Interviewer: The target is the toxin HicA from Eubacteriales, possibly just one domain of it, and the binder is an antibody Fv.

The target sequence is: MSTFIKFLLRLCRGPISNDISFDDMSRFLKSIGCSMRKKSGGSHRHFKHPDYEKTITLMENTAIRRYQINDVRELLEHLDMCPEEEE

The starting binder is: VH: QVQLVQSGGEVKKPGASVKVSCKASGYRYALLDISWVRQAPGQGLEWMGWIDLVRDEIKYAQKVQGRVSMTIDTHTSTANMELRSLRSDDTAVYYCAKEQKYYDSSGKRIYEVVWGQGTTVTVSS VL: DVVMTQSPLSLPVTLGQPASISCRSSQSVKPSKIRLGLSWFQQRPGQSPRRLIYKNSNRDSGVPDRFSGSGSGTDFTLKISRVEAEDVGVYYCMQESQFPFTFGGGTKVEIK

In silico complex, binder last:
Amino acid sequence: MSTFIKFLLRLCRGPISNDISFDDMSRFLKSIGCSMRKKSGGSHRHFKHPDYEKTITLMENTAIRRYQINDVRELLEHLDMCPEEEE
Amino acid sequence: QVQLVQSGGEVKKPGASVKVSCKASGYRYALLDISWVRQAPGQGLEWMGWIDLVRDEIKYAQKVQGRVSMTIDTHTSTANMELRSLRSDDTAVYYCAKEQKYYDSSGKRIYEVVWGQGTTVTVSS
Amino acid sequence: DVVMTQSPLSLPVTLGQPASISCRSSQSVKPSKIRLGLSWFQQRPGQSPRRLIYKNSNRDSGVPDRFSGSGSGTDFTLKISRVEAEDVGVYYCMQESQFPFTFGGGTKVEIK
């Protein structure tokens, strides 16, 4: 199972952890087609996916918060990237 | 919204192998699962198999078990189906197909199956 | 393997009239969270197949509401309430309850 699939499954299901770095999440979002913008000199980073209307906002140099993981999970479900579970 | 484009038609001799490719449009990692279906001339649809990288599952139809390999390259978003030890009854149009479930711009849940255009494989001496 | 038997094999219909296609399975076909159960496909002449129905009775997006699916267990029906000229083609059922997935033999719908 590839590193990408493992990371994807972590985001799609299971307990929301707080040990995901900005760099790891940024790399993942870019790999699935998001573009990143920096609107100001602050730490806010805005990720847009061409097939999704909402913007994912993350904070550079901080760990990814639980609500941000939920925002990414919503994007992944929108893109049909999260499997349904039997049980 | 994925679109599927397949490789071109091929003519093969019995005993050879064929690899049919199926490329998903759009972003990298857009293709994590796919089904393969074939249709011999004038015949019905025949399910050949399915690969799902997220579930770590590969399943093949019994008729082609042992002669078929299905893979997905996630970096190029390209699925490949290889059929070995070809026989004349493997002559068919080969389709790739992917179920899609997504939200459109108005927030409506969309259910569909995207099909490739088909790849004709002809096996003759 | 689950054997899917369709009837009739050929179905000549009059425009504007209803049509009904039967599909029987050799074993029970049940949808679940990860298995679609019974699906119906349409193949117009010279085209790739198109899914009409999944999970026994749900229409795919963009499928006209004149198409409806019903049934459970081993007996399934696809109905077209008012046949249009564009409905000419071959219709297939497929079970996605257990591997290997299997198609029915097809029903050719044509205008008489």
């Amino acid at each position: 199972m590839s590193t990408f699939i493992k990371f994807l499954l972590r985001l799609c299901r299971g307990p929301i952890s707080n040990d995901i770095s900005f760099d790891d999440m940024s790399r993942f979002l870019k790999s699935i087609g998001c573009s990143m913008r920096k609107k100001s000199g602050g730490s806010h980073r805005h990720f847009k996916h061409p097939d999704y209307e909402k913007t994912i906002t993350l904070m550079e140099n901080t760990a990814i918060r639980r609500y941000q993981i939920n925002d990414v999970r919503e994007l992944l479900e929108h893109l049909d990237m999260c499997p349904e579970e039997e049980e | 919204q994925v679109q599927l484009v397949q490789s071109g038609g091929e003519v093969k001799k019995p005993g050879a192998s064929v690899k049919v490719s199926c490329k998903a449009s759009g972003y990298r990692y857009a293709l994590l699962d796919i089904s393969w279906v074939r249709q011999a001339p004038g015949q019905g649809l025949e399910w050949m198999g399915w690969i799902d990288l997220v579930r770590d599952e590969i399943k093949y139809a019994q008729k082609v078990q042992g002669r078929v390999s299905m893979t997905i390259d996630t970096h190029t978003s390209t699925a490949n189906m290889e059929l070995r030890s070809l026989r004349s009854d493997d002559t068919a149009v080969y389709y790739c197909a992917k179920e899609q479930k997504y939200y459109d711009s108005s927030g409506k849940r969309i259910y569909e199956v995207v099909w490739g255009q088909g790849t004709t494989v002809t096996v003759s001496s | 393997d689950v054997v899917m038997t369709q009837s009739p094999l050929s179905l000549p219909v009059t425009l504007g009239q209803p049509a009904s296609i039967s599909c029987r399975s050799s074993q029970s076909v049940k949808p679940s969270k990860i298995r679609l159960g019974l699906s119906w496909f349409q193949q117009r002449p010279g085209q790739s197949p198109r899914r009409l129905i999944y999970k026994n009775s749900n229409r795919d997006s963009g499928v006209p509401d004149r198409f409806s699916g019903s049934g459970s267990g081993t007996d399934f029906t696809l109905k077209i309430s008012r046949v249009e000229a564009e409905d000419v083609g071959v219709y297939y059922c497929m079970q996605e309850s257990q591997f290997p997935f299997t198609f029915g033999g097809g029903t050719k719908v044509e205008i008489k």

Where is the site?

Designer: It spans helices and loops, including the target's acidic tail. Residues are numbered sequentially along each chain. Every structure and binding effect here, however plausible, is computed rather than measured.

Interviewer: The first candidate combines VH R55M, VH Q100M and VL S32L. Arg55 hydrogen-bonds to the target's Glu84 backbone and Ser32 to its Glu86, while Gln100 has no steady contact. Is it predicted to bind more strongly?

Designer: No, far more weakly, with no reliable placement on the target. Losing those hydrogen bonds may matter, but the substitutions' effects can't be separated.

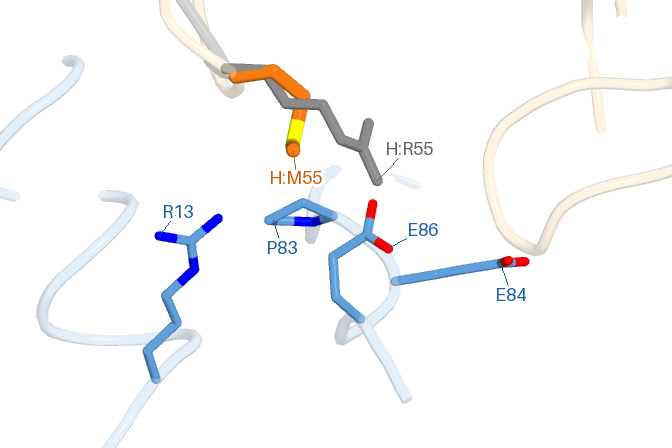
VH R55M is shown with the old side chain gray, the new one orange, and target Arg13, Pro83, Glu84 and Glu86 blue. The close-ups each come from a single predicted structure, whose polar contacts are dashed; the text counts only contacts that most of the models share.

Interviewer: VH Val54 rests against target Leu9 and Pro83, and VH Ser105 has no steady partner. With V54G and S105G, would the complex be more or less stable?

Designer: About equally stable in the prediction, so neither is kept. Gly54 only grazes target Leu9, Arg13 and Pro83, but VH Leu32 now meets target Leu8 and Met81, perhaps compensating.

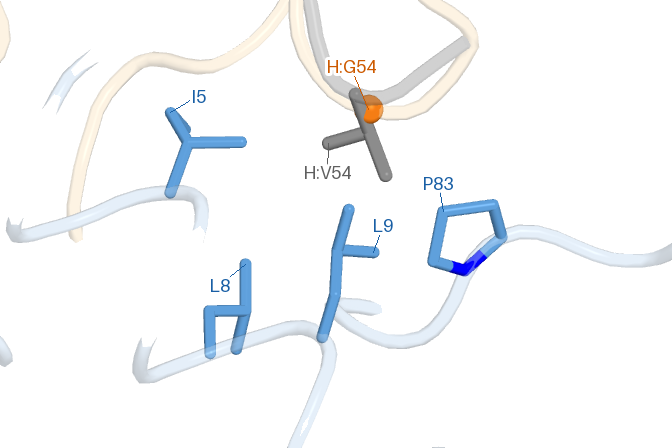
VH V54G is shown with target Ile5, Leu8, Leu9 and Pro83.

Interviewer: VH Lys101 lies against target Asp80. Will the target be bound less tightly after K101R?

Designer: No, more tightly, as modelled, and this becomes the parent sequence. Arg101 hydrogen-bonds to Asp80 through its backbone and forms a salt bridge with target Glu84. VH Lys98 and Arg109 gain bridges to Asp80 and Glu84 respectively, though VH Tyr103 loses its packing against target His78. Arginine's broad, charged tip probably suits this acidic stretch.

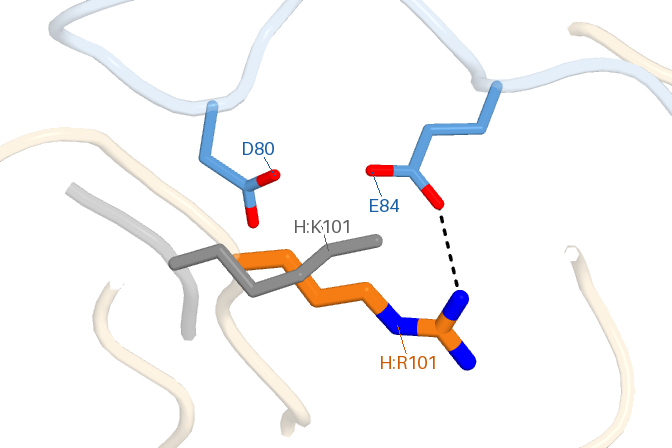
VH K101R is shown with target Asp80 and Glu84.

Interviewer: Is VH V54Y, replacing the valine against target Leu9 and Pro83, predicted to strengthen binding?

Designer: No, it appears to weaken it greatly. Tyrosine keeps only Pro83, VH Tyr29 leaves target Ile32, and VH Tyr103 loses its backbone hydrogen bond to target His78. In this setting, the ring may shift the binder.

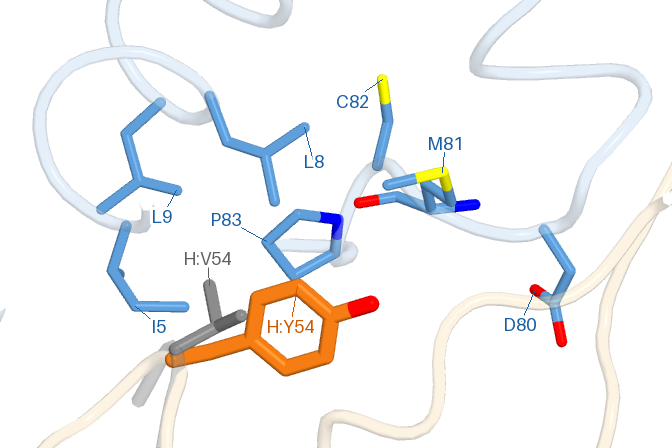
VH V54Y is shown with target Leu9, Met81 and Pro83.

Interviewer: In VH, Tyr29 contacts target Ile32, Leu79 and Met81 and hydrogen-bonds to Leu79's backbone. Gln100 brushes target Asp80, and Tyr103 has that His78 bond. Would Y29V, Q100Y and Y103S make the complex more or less stable?

Designer: Less stable, by prediction. Val29 touches target His49, Leu79 and Met81 without the hydrogen bond, Tyr100 leans on Asp80, and Ser103 has no lasting contact. The new packing may not repay the lost bonds.

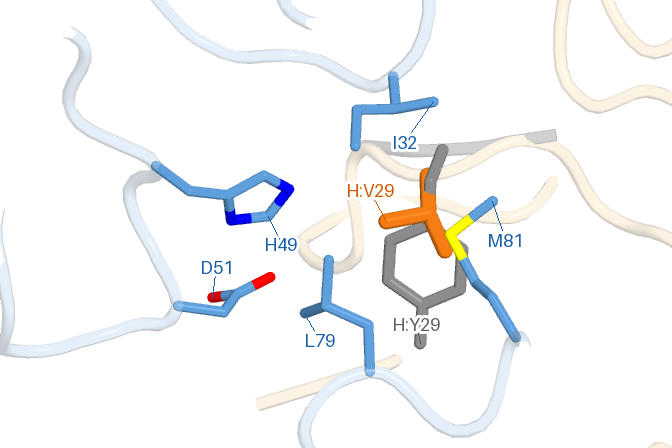
VH Y29V is shown with target Ile32, His49, Leu79 and Met81.

Interviewer: VL Ile34 lies along target Glu84, Glu85 and Glu86, and VH Val54 against target Leu9 and Pro83. Will binding be looser after VH V54L with VL I34R?

Designer: Yes, it is predicted to be much looser. Leu54 keeps only Pro83. Arg34 gains a salt bridge to Glu86, but VL Ser32 loses its bond there, VH Lys98 its Asp80 bridge, and VH Tyr103 its His78 bond. Matching charges evidently doesn't guarantee a gain.

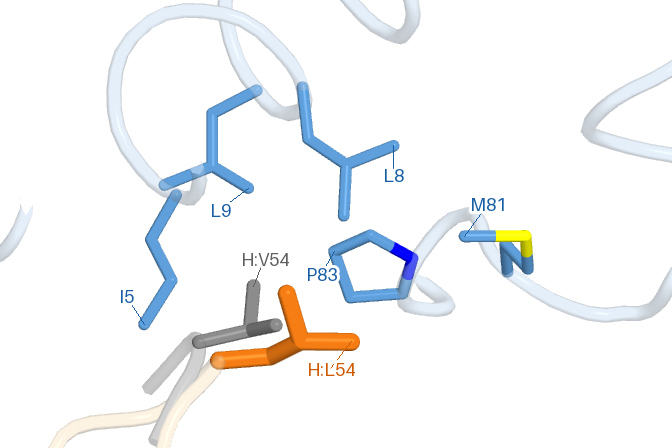
VH V54L is shown with target Leu9, Met81 and Pro83.

Interviewer: Is VL I34G alone, removing the side chain along those glutamates, predicted to bind more strongly?

Designer: No, far more weakly, and no dependable arrangement emerges. Glycine probably sacrifices contact surface and loosens the loop.

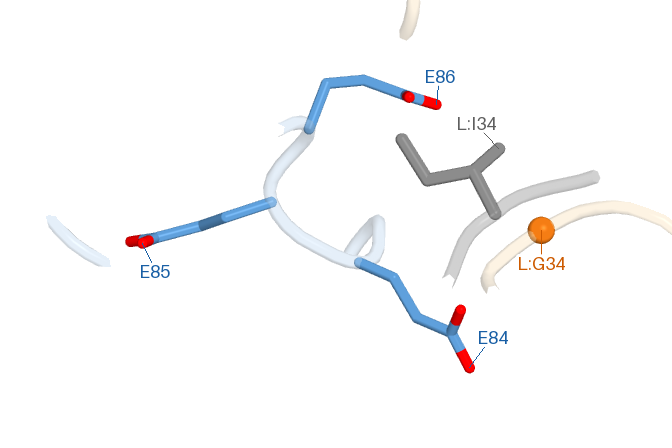
VL I34G is shown with target Glu84, Glu85 and Glu86.

Interviewer: VH V54I alters the contact with target Leu9 and Pro83, while VL E96Q replaces a glutamate with no steady target contact. Together, do they give a more or less stable complex?

Designer: Less stable, as computed. Ile54 retains only Pro83, and VH Lys98 loses its bridge to target Asp80. Even a slightly larger side chain may sit differently, though E96Q could contribute.

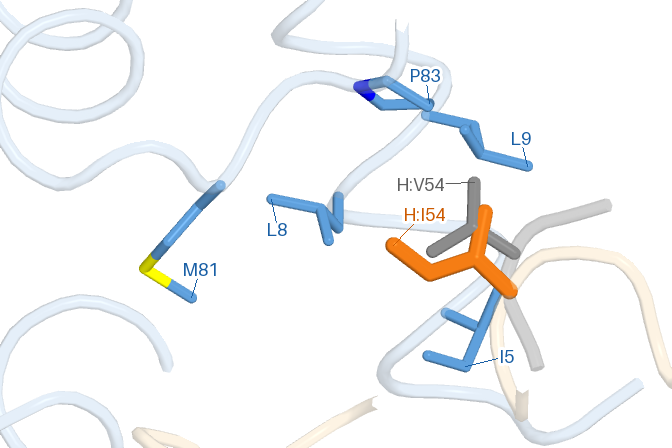
VH V54I is shown with target Leu9, Met81 and Pro83.

Interviewer: VH Arg28 touches target Pro50 and shares a backbone hydrogen bond with target Gly33. VH Tyr103's backbone bonds to target His78. Will the target be held less tightly after R28D and Y103F?

Designer: Yes, far less tightly in the prediction, with no settled position. Adding negative charge near an acidic site may hurt, but Y103F could too.

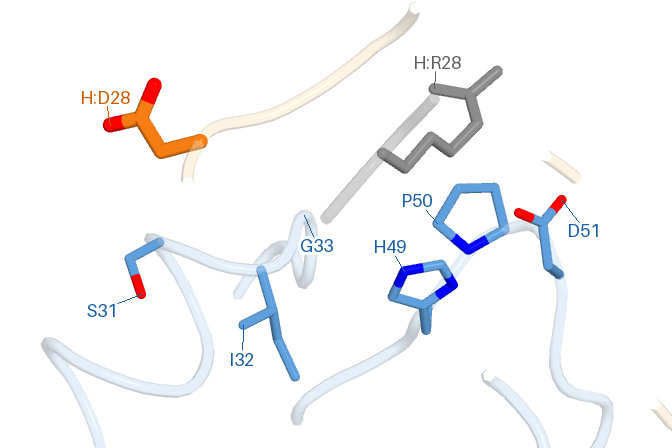
VH R28D is laid onto the earlier design's pose, with target Gly33, Pro50 and Asp51.

Interviewer: VH Tyr102 skims target Glu77, His78 and Asp80, and VL Ser32 bonds to target Glu86. Is the candidate with VH Y102N and VL S32H predicted to bind more strongly?

Designer: No, much more weakly. Its placement is too uncertain for contacts to explain why.

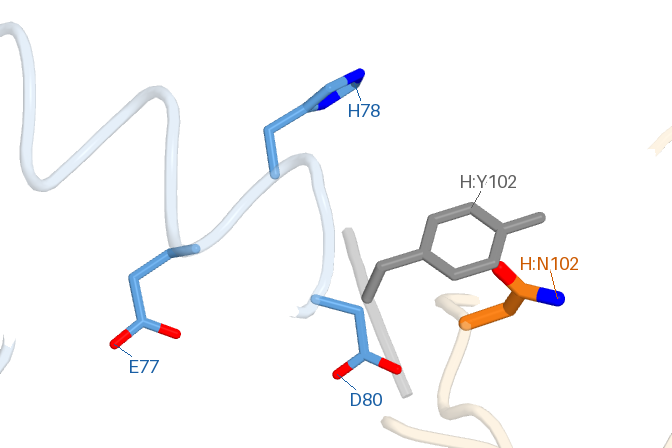
VH Y102N is shown with target Glu77, His78 and Asp80.

Interviewer: VH Gln100 only brushes target Asp80. With Q100S, would the complex be more or less stable?

Designer: It is expected to be less stable. Serine also just brushes Asp80. VH Arg28 gains a backbone hydrogen bond to target Asp51, but VH Tyr29 leaves target Ile32, possibly a poor trade.

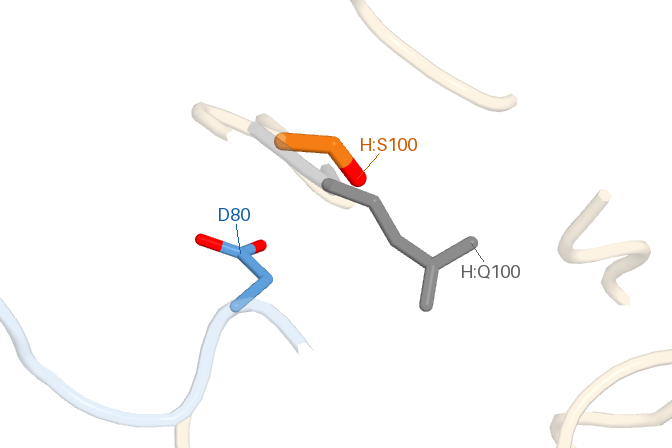
VH Q100S is shown with target Asp80.

Interviewer: In VH, Val54 meets target Leu9 and Pro83, Tyr103 bonds to target His78, and Arg109 bridges to target Glu84. Will binding be less tight after V54I, Y103F and R109K?

Designer: Yes, far less tight by prediction, with no trustworthy arrangement. Each looks conservative, and lysine may not reproduce arginine's bridge, but none can be singled out.

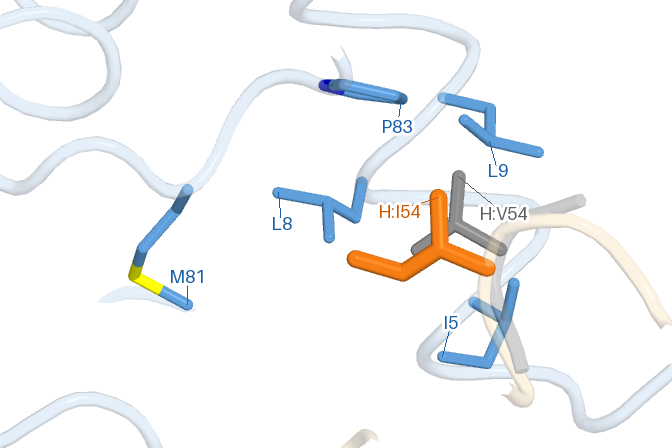
VH V54I is shown with target Ile5, Leu9 and Pro83.

Interviewer: VH Q100S and Y103N change the residues brushing target Asp80 and bonding to target His78. Is that pair predicted to bind more strongly?

Designer: Yes, it appears to, and both join K101R in the parent sequence. Ser100 now hydrogen-bonds to Asp80. Asn103 keeps the His78 bond and nestles against target Glu77, bonding backbone to backbone. VH Arg109 gains a bridge to Glu77, although VH Tyr29 leaves target Met81 and VH Arg101 loses its Asp80 bond. Since Q100S alone is unfavorable, Y103N makes the difference here, perhaps by letting the loop settle closer.

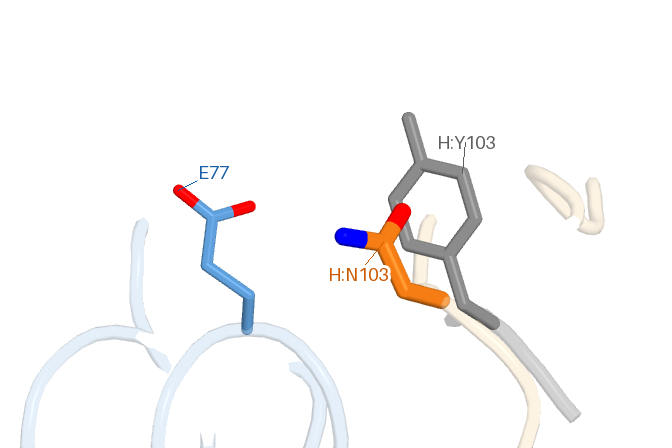
VH Y103N is shown with target Glu77.

Interviewer: VH Tyr29 now only grazes target Ile32, while VL Ile34 still lines target Glu84 through Glu86. Would VH Y29V with VL I34Y leave the complex more or less stable?

Designer: Far less stable, as modelled, with no clear docking position. Isoleucine's shape may suit the tail, but Y29V clouds that inference.

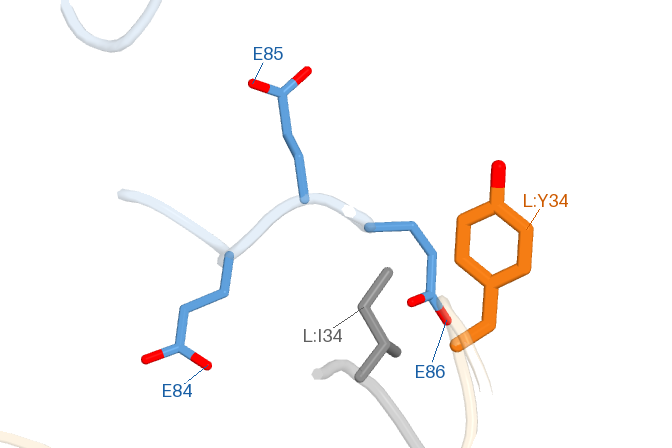
VL I34Y is laid onto the earlier design's pose, with target Glu84, Glu85 and Glu86.

Interviewer: In VH, Val54 still touches target Leu9 and Pro83, while Ile58 and Glu112 have no steady target contact. Will the target be bound less tightly after V54Y, I58T and E112M?

Designer: No, more tightly in the prediction, so all three are kept. Tyr54 rests on Pro83 and hydrogen-bonds to target Met81's backbone, while Thr58 and Met112 make no steady contact. VH Tyr29 and Leu32 gain target Phe4 and Ile5 respectively, and VH Arg101 regains its Asp80 bond. VH Lys98 loses its Asp80 bridge, and VL Ile34 leaves target Glu84. V54Y alone fares badly in the earlier parent sequence, so its fit probably depends on its companions or the altered CDR-H3 loop.

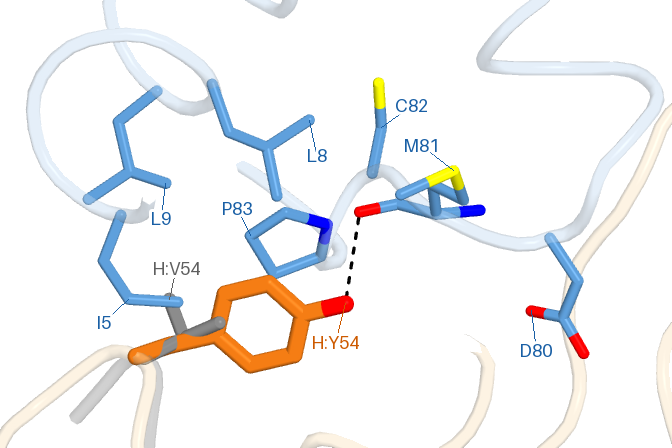
VH V54Y is shown with target Ile5, Met81 and Pro83.

Interviewer: Which design comes out best overall?

Designer: That last candidate, which is predicted to bind far better than the start, with a confidently modelled interface. It carries VH V54Y, I58T, Q100S, K101R, Y103N and E112M, with VL unchanged.

Its sequence is: VH: QVQLVQSGGEVKKPGASVKVSCKASGYRYALLDISWVRQAPGQGLEWMGWIDLYRDETKYAQKVQGRVSMTIDTHTSTANMELRSLRSDDTAVYYCAKESRYNDSSGKRIYMVVWGQGTTVTVSS VL: DVVMTQSPLSLPVTLGQPASISCRSSQSVKPSKIRLGLSWFQQRPGQSPRRLIYKNSNRDSGVPDRFSGSGSGTDFTLKISRVEAEDVGVYYCMQESQFPFTFGGGTKVEIK

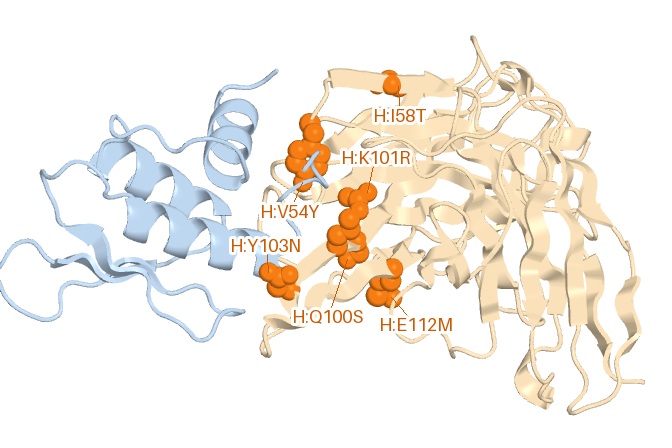
The final complex shows the target pale blue, the binder pale orange, and side chains that differ from the start as orange spheres.

Interviewer: So what does this target want from a binder?

Designer: The predictions favor arginines at VH 101 and 109 facing target Glu84, with Arg109 also reaching target Glu77, despite lying near the target's like-charged Arg13. They favor small polar residues together at VH 100 and 103, serine bonding to target Asp80 and asparagine's backbone to target Glu77 and His78. Aromatic and nonpolar side chains supply the packing: VH Tyr27 around target Ile32 and Pro50, VH Tyr29 and Leu32 on the target's first helix, and, in the final combination, VH Tyr54 on target Pro83.

They disfavor glycine at VL 34, and V54Y or Q100S in VH without supporting changes. Combinations replacing VH Arg28, Tyr29, Arg55, Tyr102 or Arg109, or VL Ser32 or Ile34, also fare poorly, though individual blame there remains uncertain.